A serine sits at the heart of this binding site, and in signal peptidases it works with a lysine to cut signal peptides from exported proteins. The target here is signal peptidase I from Oceanibaculum pacificum, possibly just one domain of it. Every structure and outcome below comes from computation, and none from experiment.

Target sequence: MRVLGTSLEPRIHNGATVDALIGEDCAFRTTKGNILLFVSGAQSIPLAKVVAAEPGDRWSVGADGGIIVNDEPLRNSAGAPYRLTADRSALLRLYQTEYAGVIPEGTYLLMGERPDGSLDSSQLGLVHRKDVIGKIERVHE

The starting design is a 67-residue minibinder: MKKYDYPLIRKKDGKFYVDFYNEGQDYDYPEETVEIFSNDSKEISEALEKLAKENGLELEDFIIYNP

Predicted complex (target, then binder):
């Protein structure tokens, strides 16, 4: 498959070819750091983002746009902490408050690599397992 | 031989589909939609390869959008 967009750079470059596994069983074999393929509610285009938090994780989002998962600052693959925009922080705080600061069963916090956010959970909310279509297994150069 | 510019994989109500598009098309209105009658990853991989080949495409033509 081919990835179009920059929100997973430098892990996956715009235009890169990837090996993806598509199927119902992909959501049950994921861990933090895996890249999931999913669909957002009303749109058909598959998206790819990194598993930042999984069911049972404690989490919070500060007014400064920082994300804490299990008492540690969430960082992208370059080691940079997130600094979400005000609107994206506010959205995630609604989810945090709704679920008492714990990721619910069957849901994920999925994030891109950009510290200020992308078309990820900071814009779409937490992603339900039913909307997961697959995962990326390998990136080609 | 190439009938479409790119295919997208979609899931709805536990079912998998391939939507085919041409460049510049509204993604809400694919030119054709084909259901994949499986949820198993091995069967889906075979079906995707076959469906791509039938349309003059390769697996690399399947698009993931990542803005």
């Amino acid at each position: 498959m081919r990835v179009l967009g920059t929100s997973l750079e430098p892990r996956i470059h715009n235009g890169a070819t990837v090996d993806a596994l598509i199927g119902e069983d992909c959501a049950f074999r994921t861990t933090k750091g895996n890249i999931l393929l999913f669909v957002s509610g009303a749109q058909s285009i598959p998206l790819a983002k990194v598993v930042a938090a999984e069911p049972g994780d404690r989490w919070s989002v500060g007014a400064d746009g920082g994300i804490i998962v299990n008492d540690e600052p969430l960082r992208n693959s370059a080691g940079a902490p997130y600094r979400l925009t005000a609107d994206r922080s506010a959205l995630l705080r609604l989810y945090q408050t709704e679920y008492a600061g714990v990721i619910p069963e069957g849901t994920y916090l999925l994030m891109g690599e950009r510290p200020d956010g992308s078309l990820d959970s900071s814009q779409l909310g937490l992603v339900h397992r039913k909307d997961v279509i697959g995962k990326i297994e390998r990136v080609h150069e | 031989m190439k009938k479409y510019d790119y295919p997208l994989i979609r899931k709805k109500d536990g079912k998998f589909y391939v939507d085919f598009y041409n460049e510049g098309q509204d993604y809400d209105y694919p030119e054709e939609t084909v259901e994949i009658f499986s949820n198993d990853s091995k069967e889906i991989s075979e079906a995707l390869e076959k469906l791509a080949k039938e349309n003059g495409l390769e697996l690399e033509d399947f698009i993931i959008y990542n803005p």

The binder's last strand pairs with the target's backbone and leads its tail to that serine, target S7. Each mutant is made from the best design so far, and residues belong to the binder unless marked as the target's.

Is I44E/I64L an improvement over the starting design? I44, in the first helix, rests on target I22. I64, in the last strand, nestles among target M1, V3, L37, L47 and A48.

Prediction: No, it's a step backward. E44 only grazes target I22 and G23, while L64 keeps the strand pairing and trades target A48 for P46. A charge beside nonpolar target I22 is a plausible cost, though either mutation could be responsible.

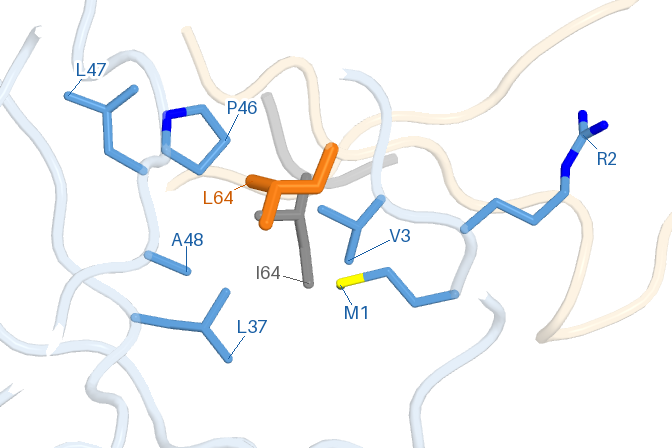
I64L among target M1, V3, L37, P46, L47 and A48, with the old side chain gray, the new one orange and target residues blue. In every panel, a dashed line is a polar contact in that particular model; the text goes by what most predictions agree on, which may be fewer bonds.

Would you expect F16E/D19E to help the binder engage the target? Both sit in the second strand, where F16 covers target I22, G23 and I133, and D19 has no lasting contact.

Prediction: No, it should hinder engagement. E16 merely brushes the patch, E19 finds no steady partner, and N39 loses its backbone hydrogen bond to target E24. Glutamate is probably a poor substitute for a ring on this greasy surface.

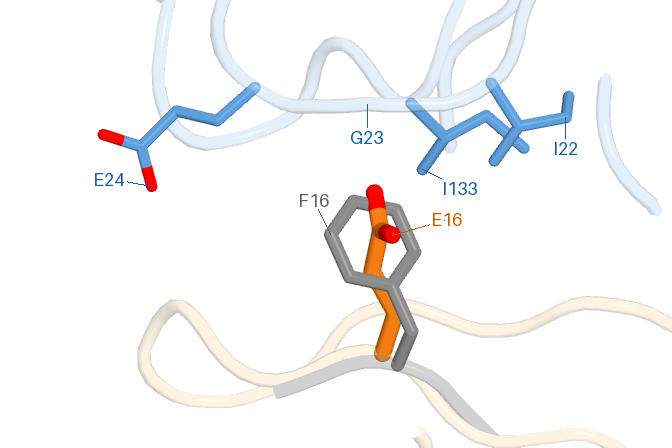
F16E beside target I22, G23, E24 and I133.

How does K11R compare with the best design so far in predicted affinity? K11, in the first strand, forms a salt bridge with target E24, leans on target I133 and hydrogen-bonds to the backbone of target K130 and V132.

Prediction: It matches closely. Arginine preserves these interactions and lies against target E24, so either long, positive side chain seems to serve. K11 stays.

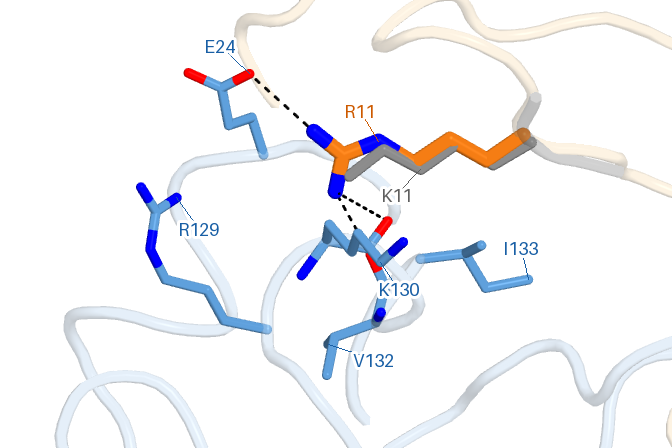
K11R with target E24, K130, V132 and I133.

Is D19Y/F62R an improvement? D19 has no steady partner on the target. F62, in the loop before the last strand, lies against target M1 and pairs backbones with target R2.

Prediction: No, it's a large step backward. The binder can no longer be placed reliably, so there are no new contacts to read. Losing the ring at target M1 may be the cause, but this pair cannot establish that.

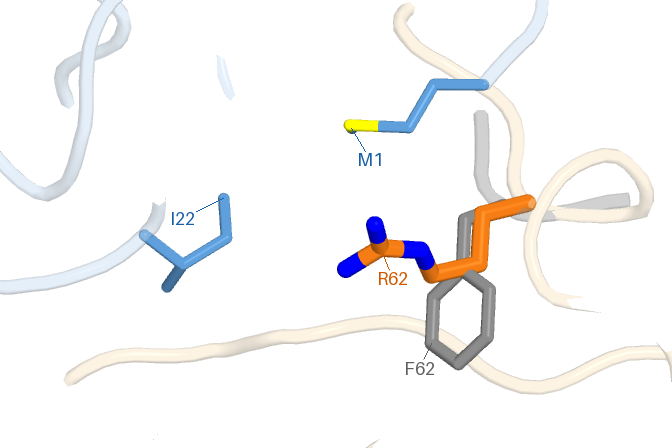
F62R near target M1 and I22.

Would you expect I63W to help? I63 sits in the last strand, against target L4.

Prediction: No, engagement seems unaffected. Tryptophan also rests on target L4, and Y27 picks up target S44. The larger side chain apparently finds little more to grip, and I63 stays.

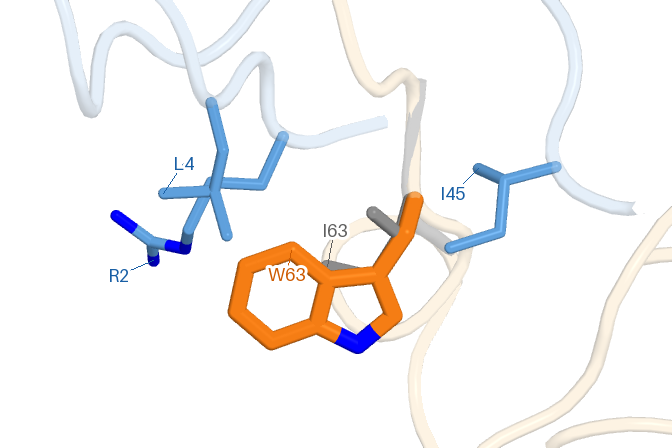
I63W alongside target R2, L4 and I45.

How does F62G compare in predicted affinity? It removes the side chain that meets target M1.

Prediction: It falls far short, with no dependable bound arrangement. Glycine gives up nonpolar contact and loosens the backbone, either of which could unsettle the entry to the last strand.

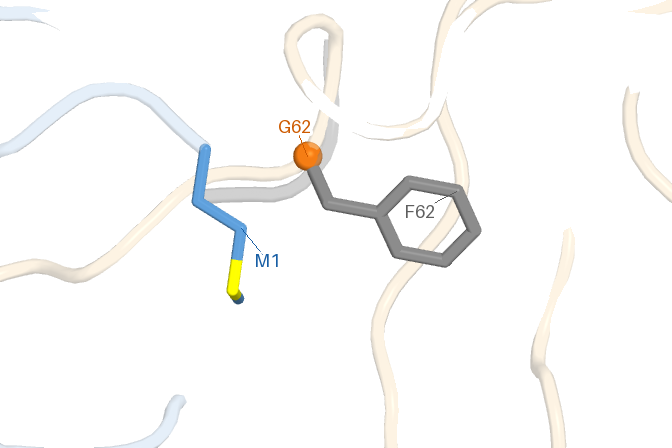
F62G next to target M1.

Is F62N an improvement? A small polar amide replaces the ring at target M1.

Prediction: No, it's a big step backward, and the binder's placement is again uncertain. Asparagine is less flexible than glycine, so the missing hydrophobic bulk looks like the shared problem.

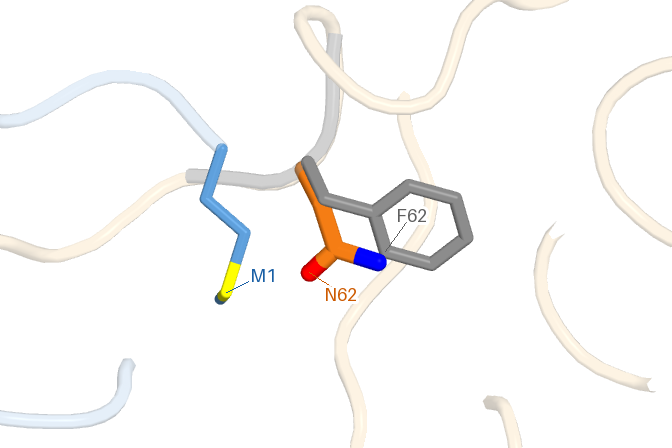
F62N next to target M1.

Would you expect Y27E/L59W to help? Both are loop positions: Y27 rests on target I45, and L59 just grazes target M1.

Prediction: No, engagement seems unchanged. E27 swaps its packing for a hydrogen bond to target S44. W59 settles against target M1 and bonds to the backbone of target M1 and V18, while N39 and N66 lose contacts. Gains and losses may cancel, and neither mutation is kept.

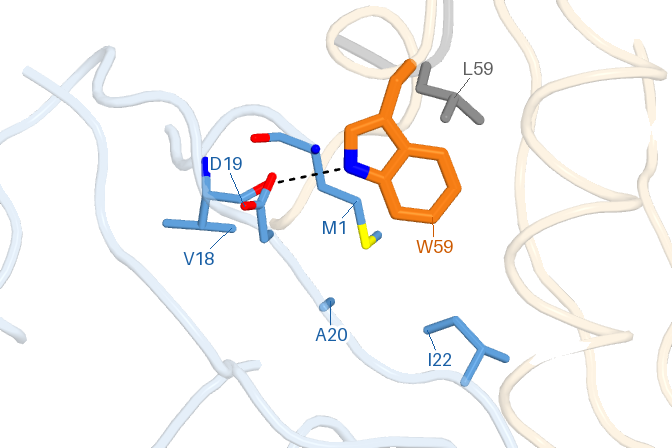
L59W with target M1, V18, A20 and I22.

How does F16E alone compare in predicted affinity? The ring over target I22, G23 and I133 goes, while D19 remains.

Prediction: It falls far short, and no trustworthy complex emerges. This supports the idea that the patch needs nonpolar cover. The contacts don't explain why the version with D19E suffers less.

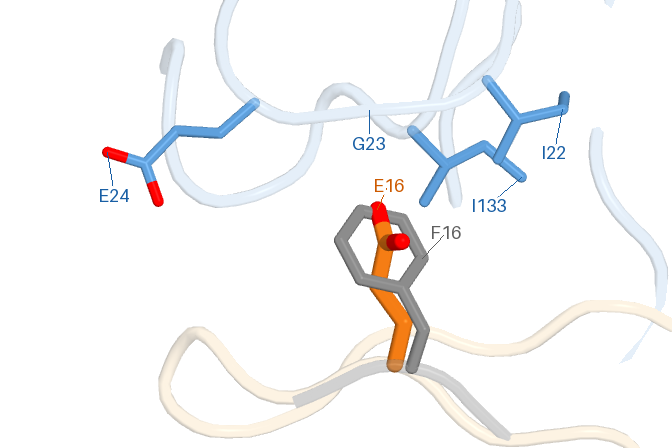
F16E facing target I22, G23, E24 and I133.

Is I63A an improvement? It trims the side chain that rests on target L4 to a methyl group.

Prediction: No, it's on par. A63 only skims the target, while Y65 gains a backbone hydrogen bond to target A48. With both alanine and tryptophan tolerated, size seems to matter little here. I63 is retained.

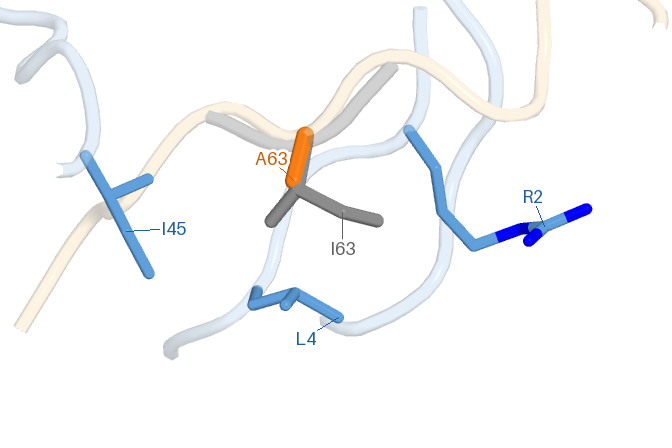
I63A alongside target R2, L4 and I45.

Would you expect P67D to help? The terminal proline lies against target L119, and its backbone bonds to target S7 and L119.

Prediction: No, engagement looks much the same. D67 keeps the backbone bond to target L119 and adds a hydrogen bond to target T6, perhaps offsetting the lost packing and the lost bond to target S7. The mutation is not kept.

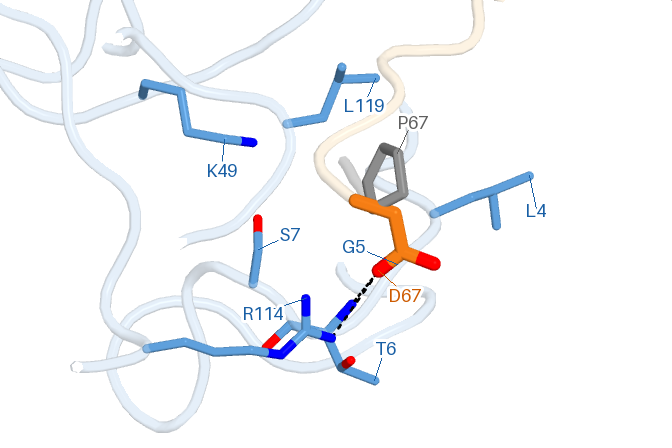
P67D near target T6, S7, K49 and L119.

How does F62A compare in predicted affinity? A methyl group takes the place of the ring against target M1.

Prediction: It falls far short, and the binder has no reliable position on the target. Alanine is nonpolar but presumably too small to do the ring's job, which fits the losses with glycine, asparagine and arginine here.

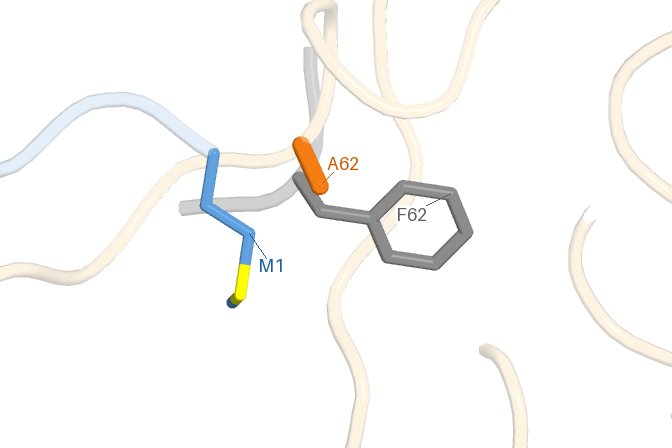
F62A next to target M1.

Is L8I an improvement? L8, in the first strand, touches target I45.

Prediction: Yes, it's an improvement, and it is carried forward. I8 reaches both target I45 and P46, and the backbone of Y65 gains a bond to target Q43. Isoleucine branches close to the backbone, which suits strands and may fit this nonpolar ridge better.

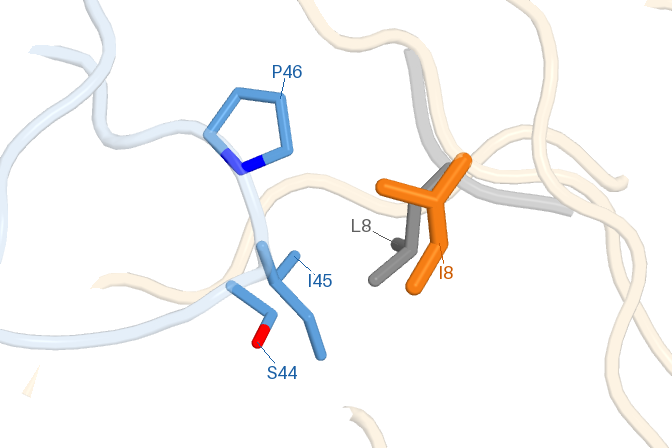
L8I beside target S44, I45 and P46.

Would you expect Y65G to help the design carrying L8I? Y65, in the last strand, contacts target L4 and I45, and its backbone bonds to target Q43 and P46.

Prediction: No, engagement seems unaffected. G65 loses the ring's contacts but pairs with the backbone of target P46 and A48, suggesting that this position works mainly through its main chain. Y65 stays.

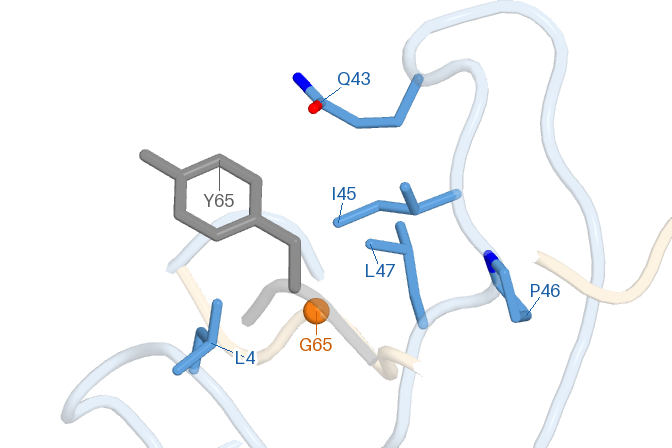
Y65G with target L4, Q43, I45 and P46.

How does R10K compare in predicted affinity? R10, in the first strand, makes no lasting contact with the target.

Prediction: It outperforms the best design so far, and the mutation joins L8I. K10 rests on target S44, the backbone of K11 bonds to that same serine, and D28 meets target Q43. With the charge unchanged, lysine's slimmer tip may be what lets the strand settle against this target loop.

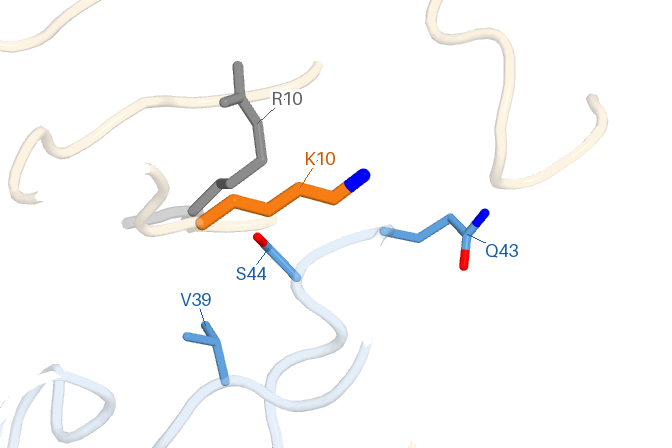
R10K near target V39, Q43 and S44.

Is I9S/F62M an improvement? I9, in the first strand, touches target I22, while F62 lies against target M1.

Prediction: No, it's a large step backward. M62 preserves the contacts with target M1 and R2, but S9 leaves target I22, and its neighbors I8 and K10 lose their hold on target P46 and S44. A disturbed first strand is one possible cause, although the two mutations cannot be separated here.

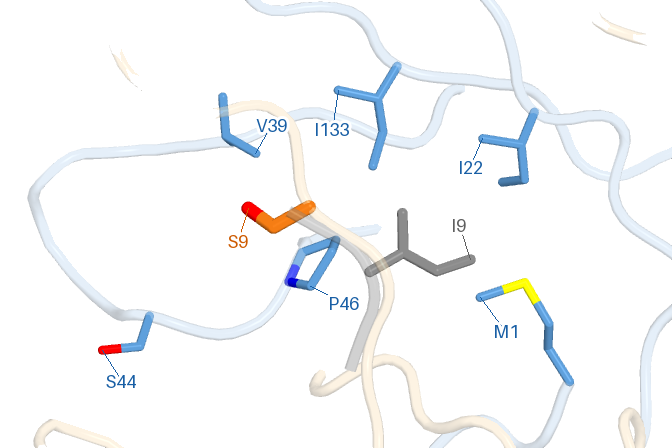
I9S amid target M1, I22, V39, S44, P46 and I133.

Would you expect P67Y to help? At this point the proline rests on target L119, with backbone bonds to target S7, K49 and L119.

Prediction: No, engagement seems about the same. Tyrosine holds on to target K49 and L119 but drops the bond to target S7. Its ring appears to find no new partner, and it is not kept.

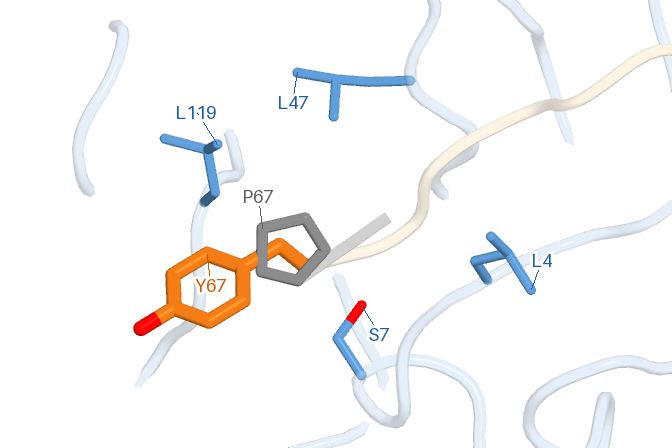
P67Y with target L4, S7, L47 and L119.

How does N66A/P67I compare in predicted affinity? In the tail, N66 touches target V3 and A48, and its hydrogen-bond partners include target S7 and K49. P67 rests on target L119.

Prediction: It outperforms the best design so far, and both mutations are kept. A66 gives up the side-chain hydrogen bonds but meets target L8 and pairs with the backbone of target L4, T6 and S7. I67 spans target L47 and L119. Better backbone pairing and added nonpolar contact may both contribute, though neither mutation is tested alone.

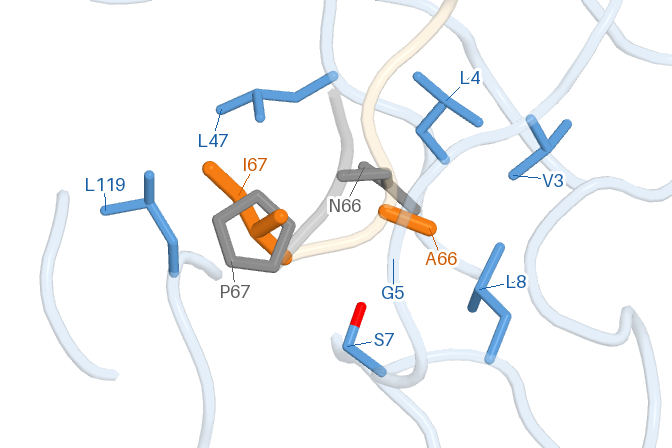
N66A/P67I close to target L4, S7, L8, L47 and L119.

The best design overall carries L8->I/R10->K/N66->A/P67->I. It is predicted to bind far better than the starting design, and its interface is modelled with confidence.

Final sequence: MKKYDYPIIKKKDGKFYVDFYNEGQDYDYPEETVEIFSNDSKEISEALEKLAKENGLELEDFIIYAI

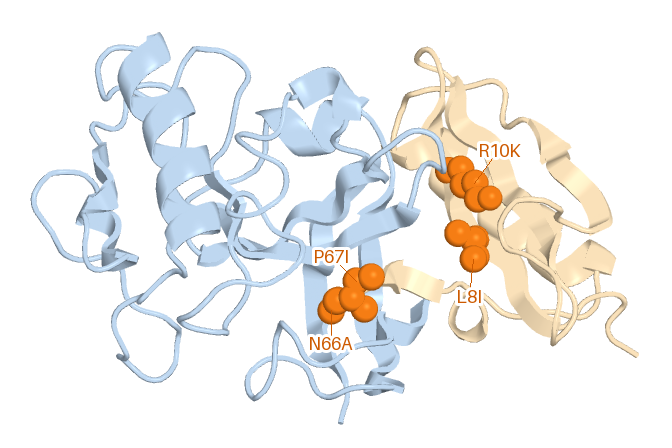
The whole final complex, with the target pale blue, the binder pale orange and the side chains that differ from the start as orange spheres.

So what does this target want from a binder? The predictions favor a strand that pairs with the backbone of target R2 and L4 and of target P46 and A48, with I64 tucked against target M1 and L37. The side chains at binder positions 63 and 65 seem to matter little. In the tail, they favor the combination of a small alanine at 66, against target L8, and a branched, nonpolar isoleucine at 67, across target L47 and L119.

In the first strand, the predictions favor isoleucine at 8 for target P46, lysine at 10 for target S44, and a long, positive side chain at 11 for target E24. Most clearly, they favor hydrophobic cover for target M1, I22 and I133, supplied by the rings of F62 and F16 alongside I9, I44 and L48. The changes to avoid are a small or polar residue at 62 and a negative charge at 16. Polar residues at 9 and 44 also look risky, though each appears only together with a second mutation.